# Editing an antibody against a bacterial DUF3467 protein

The surface this antibody Fv covers is a set of strands and adjoining loops on a bacterial DUF3467 domain-containing protein. All structures and changes in binding described here are computed, not measured.

Target sequence: MEGQENIKIQIELDKEKAGGVYSNLAFIHHTETEFILDFLYLQPQQPIAKVQARVITNPRHAKAILNALKENISKYEKKYSQIEASEKIEDKTIGFK

Starting design: VH: QVQLVQSGAEVKKPGSSVKVSCKASGGSSQYNFISWVRQAPGQGLEWMGWIFTYLGITNYAQKFQGRVIITADESSNTAYMELNSLKSEDTAVYYCAKRLLEYDLGRRALFFVGLGIWGQGTMVTVSS VL: DIVLTQTPLSLPVSLGDQASISCRSSQSLLDSNGNNYLHWYLQKPGQSPKLLIYKASNRASGVPDRFSGSGSGTDFTLKISRVEAEDLGVYFCSQNLYSPSITFGAGTKLELK

This is the structural model for those sequences.
Amino acid sequence: MEGQENIKIQIELDKEKAGGVYSNLAFIHHTETEFILDFLYLQPQQPIAKVQARVITNPRHAKAILNALKENISKYEKKYSQIEASEKIEDKTIGFK
Amino acid sequence: QVQLVQSGAEVKKPGSSVKVSCKASGGSSQYNFISWVRQAPGQGLEWMGWIFTYLGITNYAQKFQGRVIITADESSNTAYMELNSLKSEDTAVYYCAKRLLEYDLGRRALFFVGLGIWGQGTMVTVSS
Amino acid sequence: DIVLTQTPLSLPVSLGDQASISCRSSQSLLDSNGNNYLHWYLQKPGQSPKLLIYKASNRASGVPDRFSGSGSGTDFTLKISRVEAEDLGVYFCSQNLYSPSITFGAGTKLELK
């Protein structure tokens, strides 16, 4: 009898996406059934910033993403240093349409 | 409501420096763009530079390159403009102004709307 | 460098008149997405400038509908359908397509006859 078999999920990254995207700005929007996570790269010299990646997910998975990010930030801060960031995430000088 | 409050008027001698502050309230500091614009008496508007406070990135008008230093303290939501080697022609009202942005969900883009929020201005007088 | 030329530099009016102010750019302000990066500001006497019109034709929040902007590319117009006393002051056009700089026109003074 071989040892207990573990099922492993393989995560693959498409060649087109292998380099990733840099993002320094995110807008999060929702409907009753969906969350939209828009990741932008704002270059301050440009009058426009386009969405680099859009992730559409459901409310349950959006909450799972929040929890995973929170945990990983906690591990980072224990290993390296405190992240200095504003606790405000709303900017009233940004309009939405 | 976002507001910009600037430091008080200053009288300076030629050759000295001035540092004007601009404190933002009622908004997030994470995505702040602060421009500095001056207006000499009876004259038009002259852009001096801006800072993107989130990354500390600055850009200066060529006329002021080497004399102006724009900085920010993100913890206090305050930007600063320092102008060195003052001359009488630097006598002006100095404004800070905040960039407004508009996010278009359908177009998947963030647009510069304009300098929509202005401080009250700081009169700087340079006289011997 | 880009130049914004406003005409007229002074515009005497009576209250209730129509007013029209022109801004001409030395280079096109139209981007490949169809946006015109031309903005209009009003500076009332003793006050800071206020944004009136952005991207050629969009009224900023709280701006009355008697203000309208039009034009594309190099030629832009600000119109006031019926001038009121609170509309008096200096009007500036501005551009920001040619980053990193922001350019202002010289201004148009709207004043009573």
């Amino acid at each position: 009898m071989e040892g207990q078999e573990n099922i492993k999920i393989q995560i693959e990254l498409d060649k087109e996406k292998a380099g990733g995207v840099y993002s320094n700005l995110a807008f999060i929007h929702h409907t009753e059934t969906e969350f939209i996570l828009d990741f932008l790269y704002l270059q301050p010299q440009q009058p426009i910033a386009k969405v680099q990646a859009r992730v559409i997910t459901n409310p349950r998975h959006a909450k799972a993403i929040l929890n995973a990010l929170k945990e990983n930030i906690s591990k980072y801060e224990k290993k390296y240093s405190q992240i200095e960031a504003s606790e405000k995430i709303e900017d009233k000088t940004i309009g939405f349409k | 409501q976002v507001q910009l409050v600037q430091s008080g008027a200053e009288v300076k001698k030629p050759g000295s420096s001035v540092k004007v502050s601009c404190k933002a309230s009622g908004g997030s500091s994470q995505y702040n763009f602060i421009s500095w614009v001056r207006q000499a008496p009876g004259q038009g508007l002259e852009w001096m530079g801006w800072i993107f406070t989130y990354l500390g990135i600055t850009n200066y008008a060529q006329k002021f390159q080497g004399r102006v230093i724009i900085t920010a303290d993100e913890s206090s939501n305050t930007a600063y403009m320092e102008l060195n080697s003052l001359k009488s022609e630097d006598t002006a009202v100095y404004y800070c102004a905040k960039r407004l942005l508009e996010y278009d969900l359908g177009r998947r883009a963030l647009f510069f709307v304009g300098l929509g929020i202005w401080g009250q201005g700081t009169m700087v007088t340079v006289s011997s | 460098d880009i130049v914004l030329t406003q005409t007229p530099l002074s515009l005497p009016v009576s209250l209730g008149d129509q007013a029209s102010i022109s801004c001409r750019s030395s280079q096109s302000l139209l981007d490949s997405n169809g946006n015109n990066y031309l903005h209009w500001y009003l500076q009332k006497p003793g006050q800071s400038p206020k944004l009136l019109i952005y991207k050629a034709s969009n009224r900023a929040s709280g701006v009355p509908d008697r203000f309208s902007g039009s034009g594309s590319g190099t030629d832009f117009t600000l119109k006031i359908s019926r001038v009121e006393a609170e509309d008096l002051g200096v009007y500036f056009c501005s551009q920001n397509l040619y980053s990193p700089s922001i350019t202002f026109g010289a201004g148009t003074k709207l004043e009573l006859k």

Numbering runs sequentially along each chain, rather than following an antibody scheme. Each round edits the parent, the best design so far.

## Round 1: heavy-chain E102I and L105W

In CDR-H3, Glu102 touches target Lys97. Leu105 touches target His29, and its backbone bonds to Arg54 and Lys97. Is binding better or worse with these edits?

Prediction: Better. Both carry forward.

Ile102 adds target Gly95. Trp105 keeps leucine's contacts and adds target Phe27, Ile28, Asp38 and Phe96. Its broad ring probably suits this partly aromatic patch, though either edit could contribute.

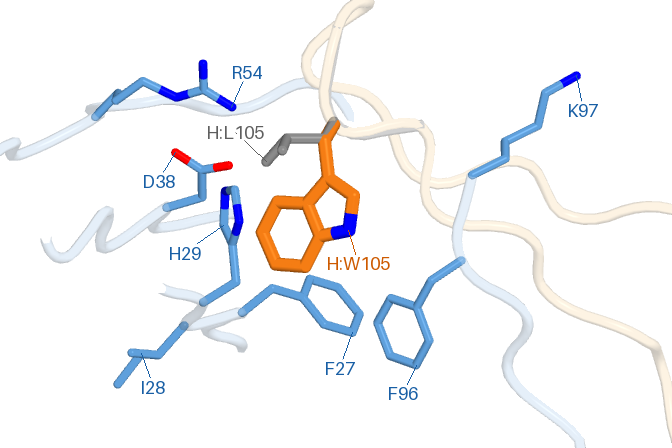
Heavy-chain L105W near target Phe27, His29 and Phe96, with the old side chain gray, the new orange and target residues blue. Dashes in these pictures mark polar contacts in a single prediction; the text counts only contacts that most of the models share.

## Round 2: heavy-chain R99I and light-chain N33E

Arg99 in CDR-H3 grazes target Pro44 and Thr93; Asn33 in CDR-L1 grazes target Lys50. Where does this variant stand against the parent?

Prediction: Far behind. The parent stays.

Neither replacement holds a steady contact, and heavy-chain Phe33 and Trp50 lose target Pro44 and Gln45, respectively. Arg99 may support the surrounding loops indirectly.

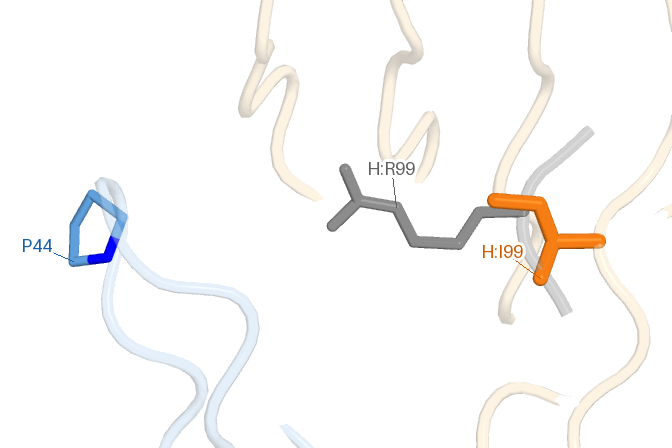
Heavy-chain R99I beside target Pro44.

## Round 3: heavy-chain W50V and light-chain N35W

Trp50 in CDR-H2 rests against target Pro44 and Gln45; Asn35 in CDR-L1 has no steady contact. Is there any binding benefit?

Prediction: No benefit, no harm. The parent stays.

Val50 keeps Pro44, and Trp35 brushes target Lys97. The large ring at 50 seems dispensable, unless small gains elsewhere mask its loss.

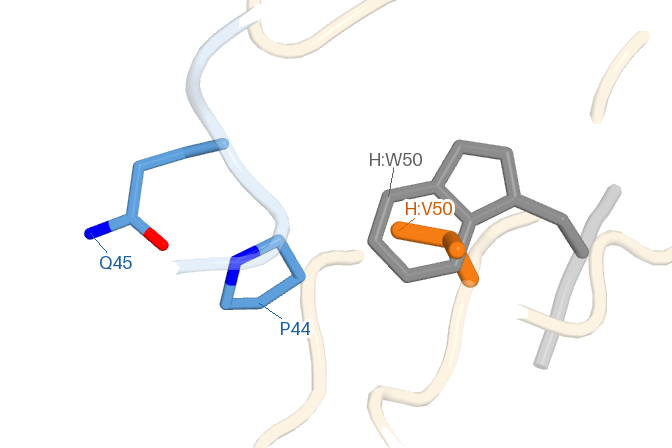
Heavy-chain W50V beside target Pro44 and Gln45.

## Round 4: heavy-chain F33V and light-chain Y37L

Phe33 in CDR-H1 meets target Leu42 and Pro44; Tyr37 in CDR-L1 meets target Pro47. For binding, is this an upgrade or a downgrade?

Prediction: A large downgrade. The parent stays.

The model cannot place the variant reliably. Aromatic rings stack well against prolines, so removing both may loosen the hold on this loop.

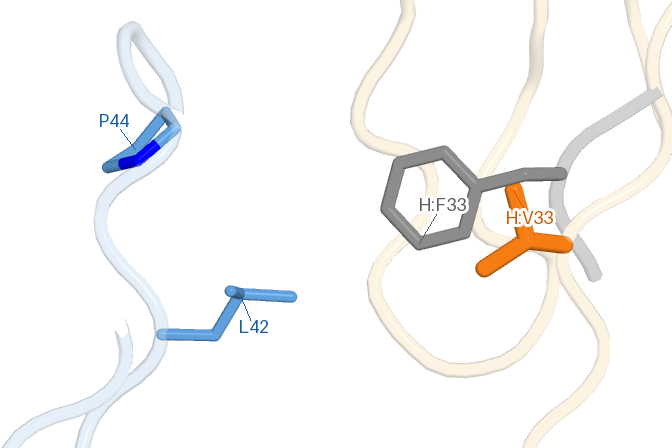
Heavy-chain F33V beside target Leu42 and Pro44.

## Round 5: heavy-chain L100K and D104E

In CDR-H3, Leu100 touches target Thr93, and Asp104 touches target Lys97. Do these edits weaken the interaction?

Prediction: No, it tightens. Both carry forward.

Lys100 has no steady contact, while Glu104 stays against Lys97. The longer acid may reach that positive charge more comfortably, but the contacts do not explain the gain.

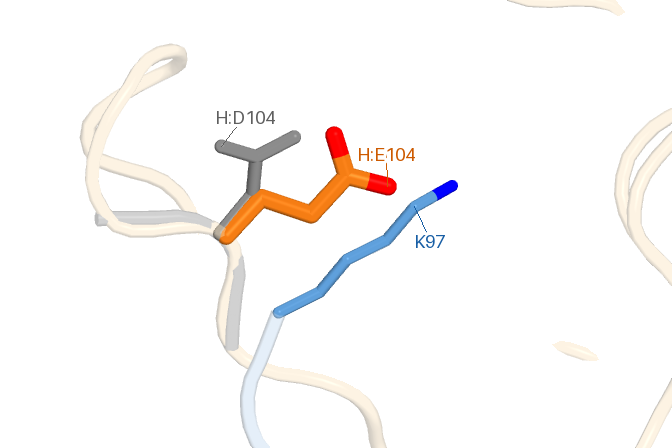
Heavy-chain D104E beside target Lys97.

## Round 6: heavy-chain F111S and light-chain S99G

Phe111 in CDR-H3 lies against target Ile48; Ser99 in CDR-L3 hydrogen-bonds to the backbone of target Gln45. Does binding get better or worse?

Prediction: Much worse. The parent stays.

No reliable binding arrangement emerges. Losing the hydrophobic ring, the hydroxyl or both could be responsible.

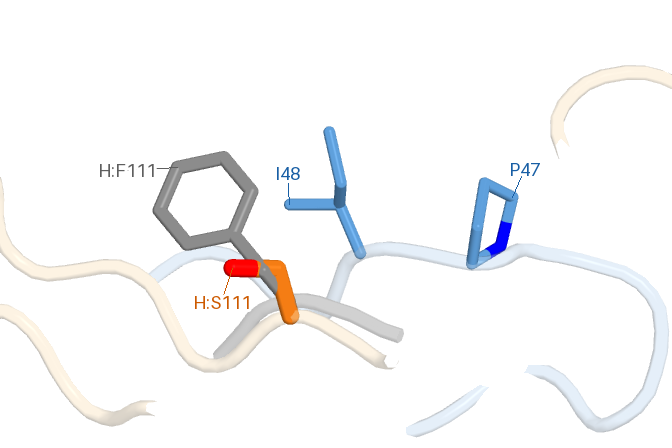
Heavy-chain F111S beside target Pro47 and Ile48.

## Round 7: heavy-chain Y103G and W105S

Tyr103 in CDR-H3 contacts target Phe27, Leu40, Val51 and Phe96, hydrogen-bonds to Asp38, and pairs backbones with Gly95 and Lys97. Trp105 shares much of that patch. Where does the variant's binding stand?

Prediction: Far behind the parent's. Neither edit is kept.

The variant has no dependable modelled position. Glycine and serine probably leave this hydrophobic surface uncovered.

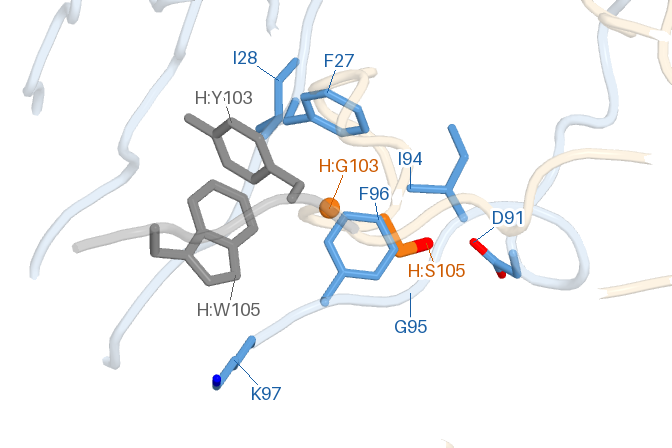
Heavy-chain Y103G and W105S, overlaid on the parent's pose, near target Phe27 and Ile94 through Lys97.

## Round 8: heavy-chain S28Y and L101W

Ser28 in CDR-H1 grazes target Lys88 and Glu90. Leu101 in CDR-H3 touches target Ile94 and pairs backbones with Gly95. Does binding benefit?

Prediction: Yes, a benefit. Both carry forward.

Tyr28 only brushes target Ser86. Trp101 adds target Leu42 and a backbone bond with Thr93. Bridging Leu42 and Ile94 is the likelier explanation, though neither edit is tested alone.

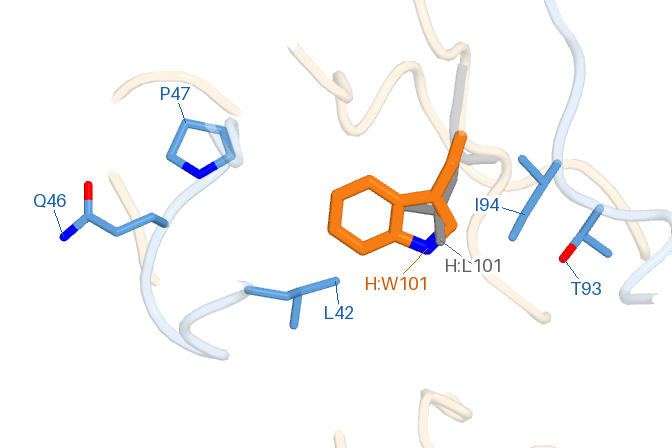
Heavy-chain L101W near target Leu42, Thr93 and Ile94.

## Round 9: heavy-chain S29H and light-chain Y37F

Ser29 in CDR-H1 skims target Asp91, and Tyr37 rests on target Pro47. Is this a binding upgrade or downgrade?

Prediction: Neither; a sideways move. The parent stays.

His29 brushes target Ser86. Phe37 keeps Pro47 and reaches target Ile48, which heavy-chain Ala109 loses. The tyrosine hydroxyl appears unnecessary.

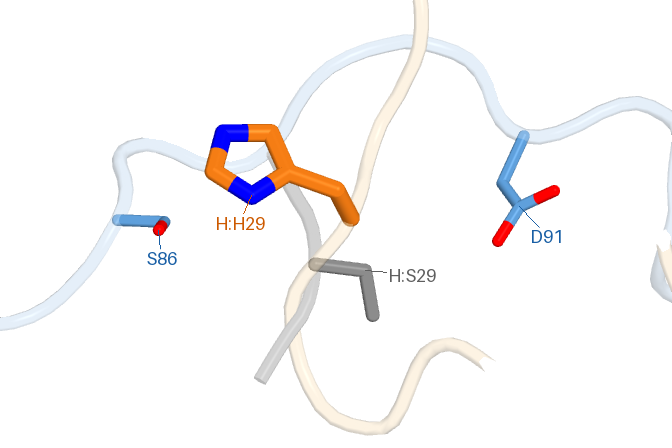
Heavy-chain S29H near target Ser86 and Asp91.

## Round 10: heavy-chain S29H and Y31M

Ser29 again starts near target Asp91. Tyr31 in CDR-H1 touches target Asn24 and Leu25, hydrogen-bonding to the Asn24 backbone. Does the interaction weaken?

Prediction: No, it is essentially unaffected. The parent stays.

The histidine finds no steady partner. Met31 contacts target Leu25, Phe27, Leu42 and Ile94, perhaps making up for the lost hydrogen bond with hydrophobic packing.

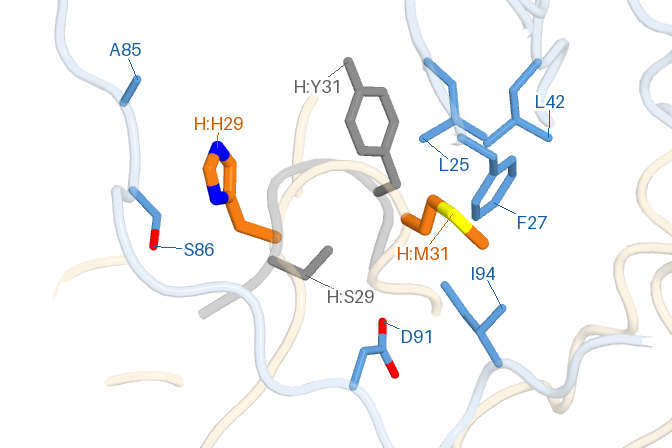
Heavy-chain Y31M and S29H with target Leu25, Phe27, Leu42, Asp91 and Ile94.

## Round 11: heavy-chain W101I and R108F

Trp101 spans target Leu42 and Ile94. Arg108 in CDR-H3 pairs backbones with target Val51 and lies against Val51 and the like-charged Arg54. Is binding better or worse?

Prediction: Far worse. The parent stays.

The model finds no convincing placement. Isoleucine may be too short to bridge the gap, or arginine may matter despite its charge.

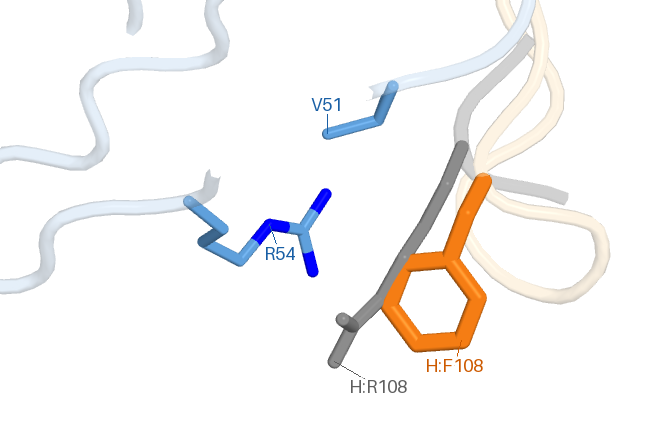
Heavy-chain R108F beside target Val51 and Arg54.

## Round 12: heavy-chain E104D and R108G

Glu104 touches target Lys97, while Arg108 touches target Val51 and Arg54. How does binding compare with the parent's?

Prediction: It falls far behind. The parent stays.

Asp104 loses Lys97, Gly108 keeps only the Val51 backbone bond, and heavy-chain Trp101 loses its bond with target Gly95. Shortening these side chains may loosen the whole loop.

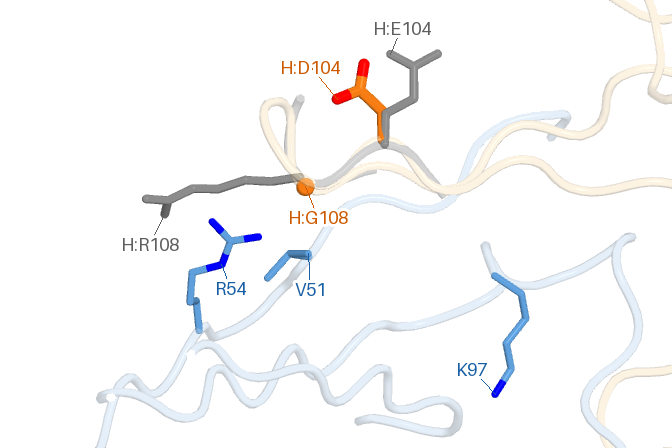
Heavy-chain R108G and E104D with target Val51, Arg54 and Lys97.

## Round 13: heavy-chain R99K and R108L

In this parent, Arg99 makes a backbone hydrogen bond to target Thr93, and Arg108 meets target Val51 and Arg54. Any binding benefit?

Prediction: None; a large liability. The parent stays.

Lys99 merely skims target Pro44 and Thr93. Leu108 keeps Val51 but loses Arg54, as does the backbone of heavy-chain Trp105. Arg108 may help seat the loop, though each of its replacements comes with another edit.

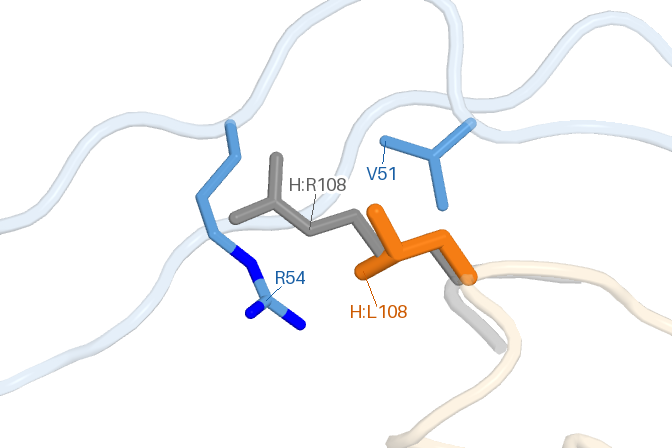
Heavy-chain R108L beside target Val51 and Arg54.

## Round 14: heavy-chain W105P and L110I

Trp105 covers target Phe27, His29, Asp38 and Phe96, with backbone bonds to Arg54 and Lys97. Leu110 in CDR-H3 touches target Phe27 and pairs backbones with Ala49. Upgrade or downgrade for binding?

Prediction: A steep downgrade. The parent stays.

The binder shifts. Ile110 keeps its contacts and adds target Leu40, but Pro105 holds none steadily. Proline, lacking both an aromatic ring and a backbone NH, is the likelier cause.

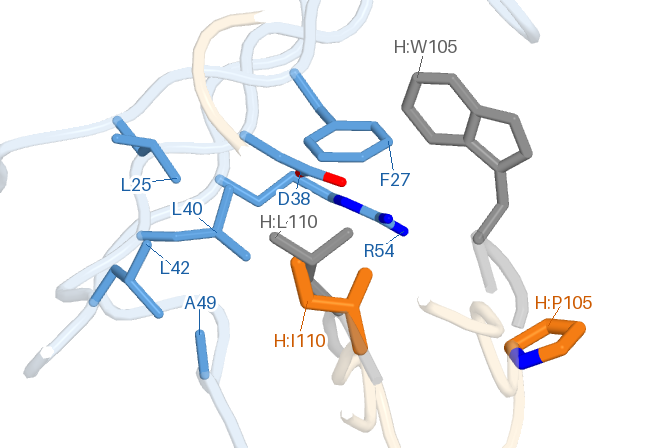
Heavy-chain L110I and W105P with target Phe27, Asp38, Leu40, Ala49 and Arg54.

## Round 15: heavy-chain K100A and W101P

Lys100 now touches target Thr93. Trp101 contacts target Leu42 and Ile94 and pairs backbones with Thr93 and Gly95. Do these edits weaken the interaction?

Prediction: Yes, greatly. The parent stays.

Ala100 loses contact. Pro101 keeps Ile94 and Gly95 but gives up Leu42 and the Thr93 bond, suggesting that it disrupts both packing and strand pairing.

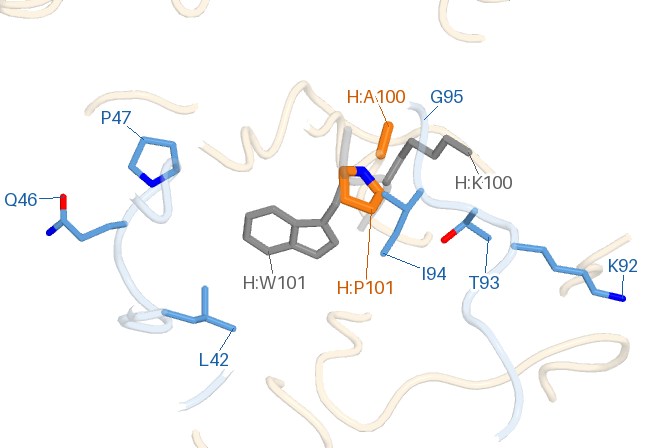
Heavy-chain W101P and K100A near target Leu42, Thr93, Ile94 and Gly95.

## Round 16: heavy-chain F33Y and A109Y

Phe33 rests on target Pro44; Ala109 in CDR-H3 touches target Ile48 and Lys50. Is binding better or worse?

Prediction: Much worse. The parent stays.

Both tyrosines keep those contacts, and Tyr33 adds a hydrogen bond to the Pro44 backbone. Heavy-chain Trp50 loses Pro44 and Lys100 loses target Thr93. Crowding is possible, but the contacts hardly explain so large a drop.

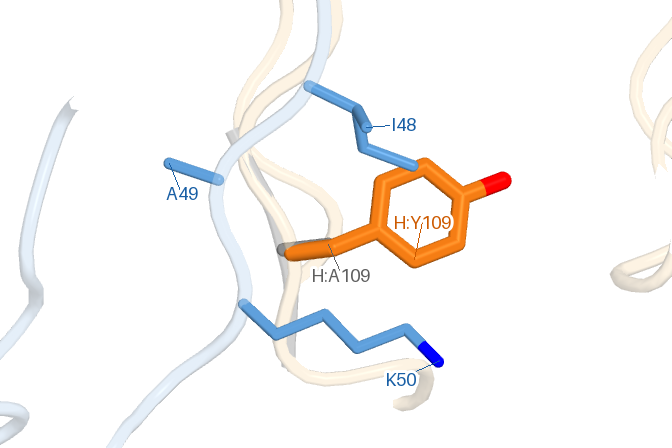
Heavy-chain A109Y beside target Ile48, Ala49 and Lys50.

## The resulting design

The best design comes from round 8 and carries heavy-chain S28Y, L100K, L101W, E102I, D104E and L105W. It is predicted to bind far better than the start, with moderate confidence in the modelled interface.

Final design: VH: QVQLVQSGAEVKKPGSSVKVSCKASGGYSQYNFISWVRQAPGQGLEWMGWIFTYLGITNYAQKFQGRVIITADESSNTAYMELNSLKSEDTAVYYCAKRKWIYEWGRRALFFVGLGIWGQGTMVTVSS VL: DIVLTQTPLSLPVSLGDQASISCRSSQSLLDSNGNNYLHWYLQKPGQSPKLLIYKASNRASGVPDRFSGSGSGTDFTLKISRVEAEDLGVYFCSQNLYSPSITFGAGTKLELK

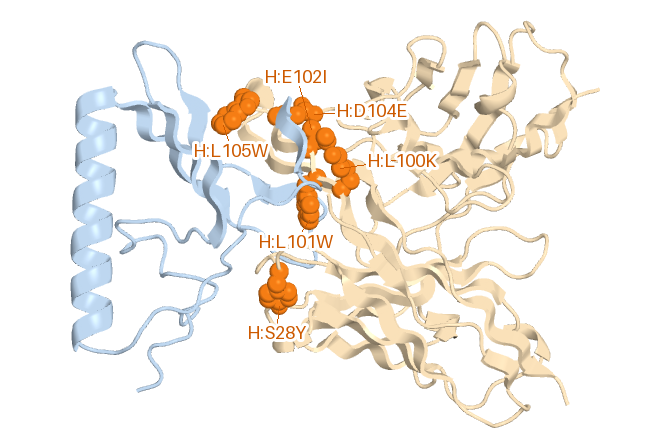
The whole complex, target pale blue and binder pale orange, with side chains that differ from the start as orange spheres.

## What this target wants

The predictions favor a CDR-H3 that pairs its backbone with target Thr93, Gly95 and Lys97 on one side and Pro47, Ala49 and Val51 on the other. They favor large aromatics along it: heavy-chain Trp101 across target Leu42 and Ile94, and Tyr103 and Trp105 over target Phe27 and Phe96. Around these, they favor heavy-chain Ile102, Glu104 beside target Lys97, and arginines at 99 and 108.

The target's Pro44 to Ile48 stretch appears to suit rings at heavy-chain 33 and 111 and light-chain 37. Heavy-chain 29, 31 and 50 look more tolerant.

Because every round pairs edits, these assignments remain inferences. The predictions argue against prolines in the backbone-paired segment, shrinking the central aromatics, replacing Arg108 merely to remove a like charge, and introducing tyrosines together at heavy-chain 33 and 109.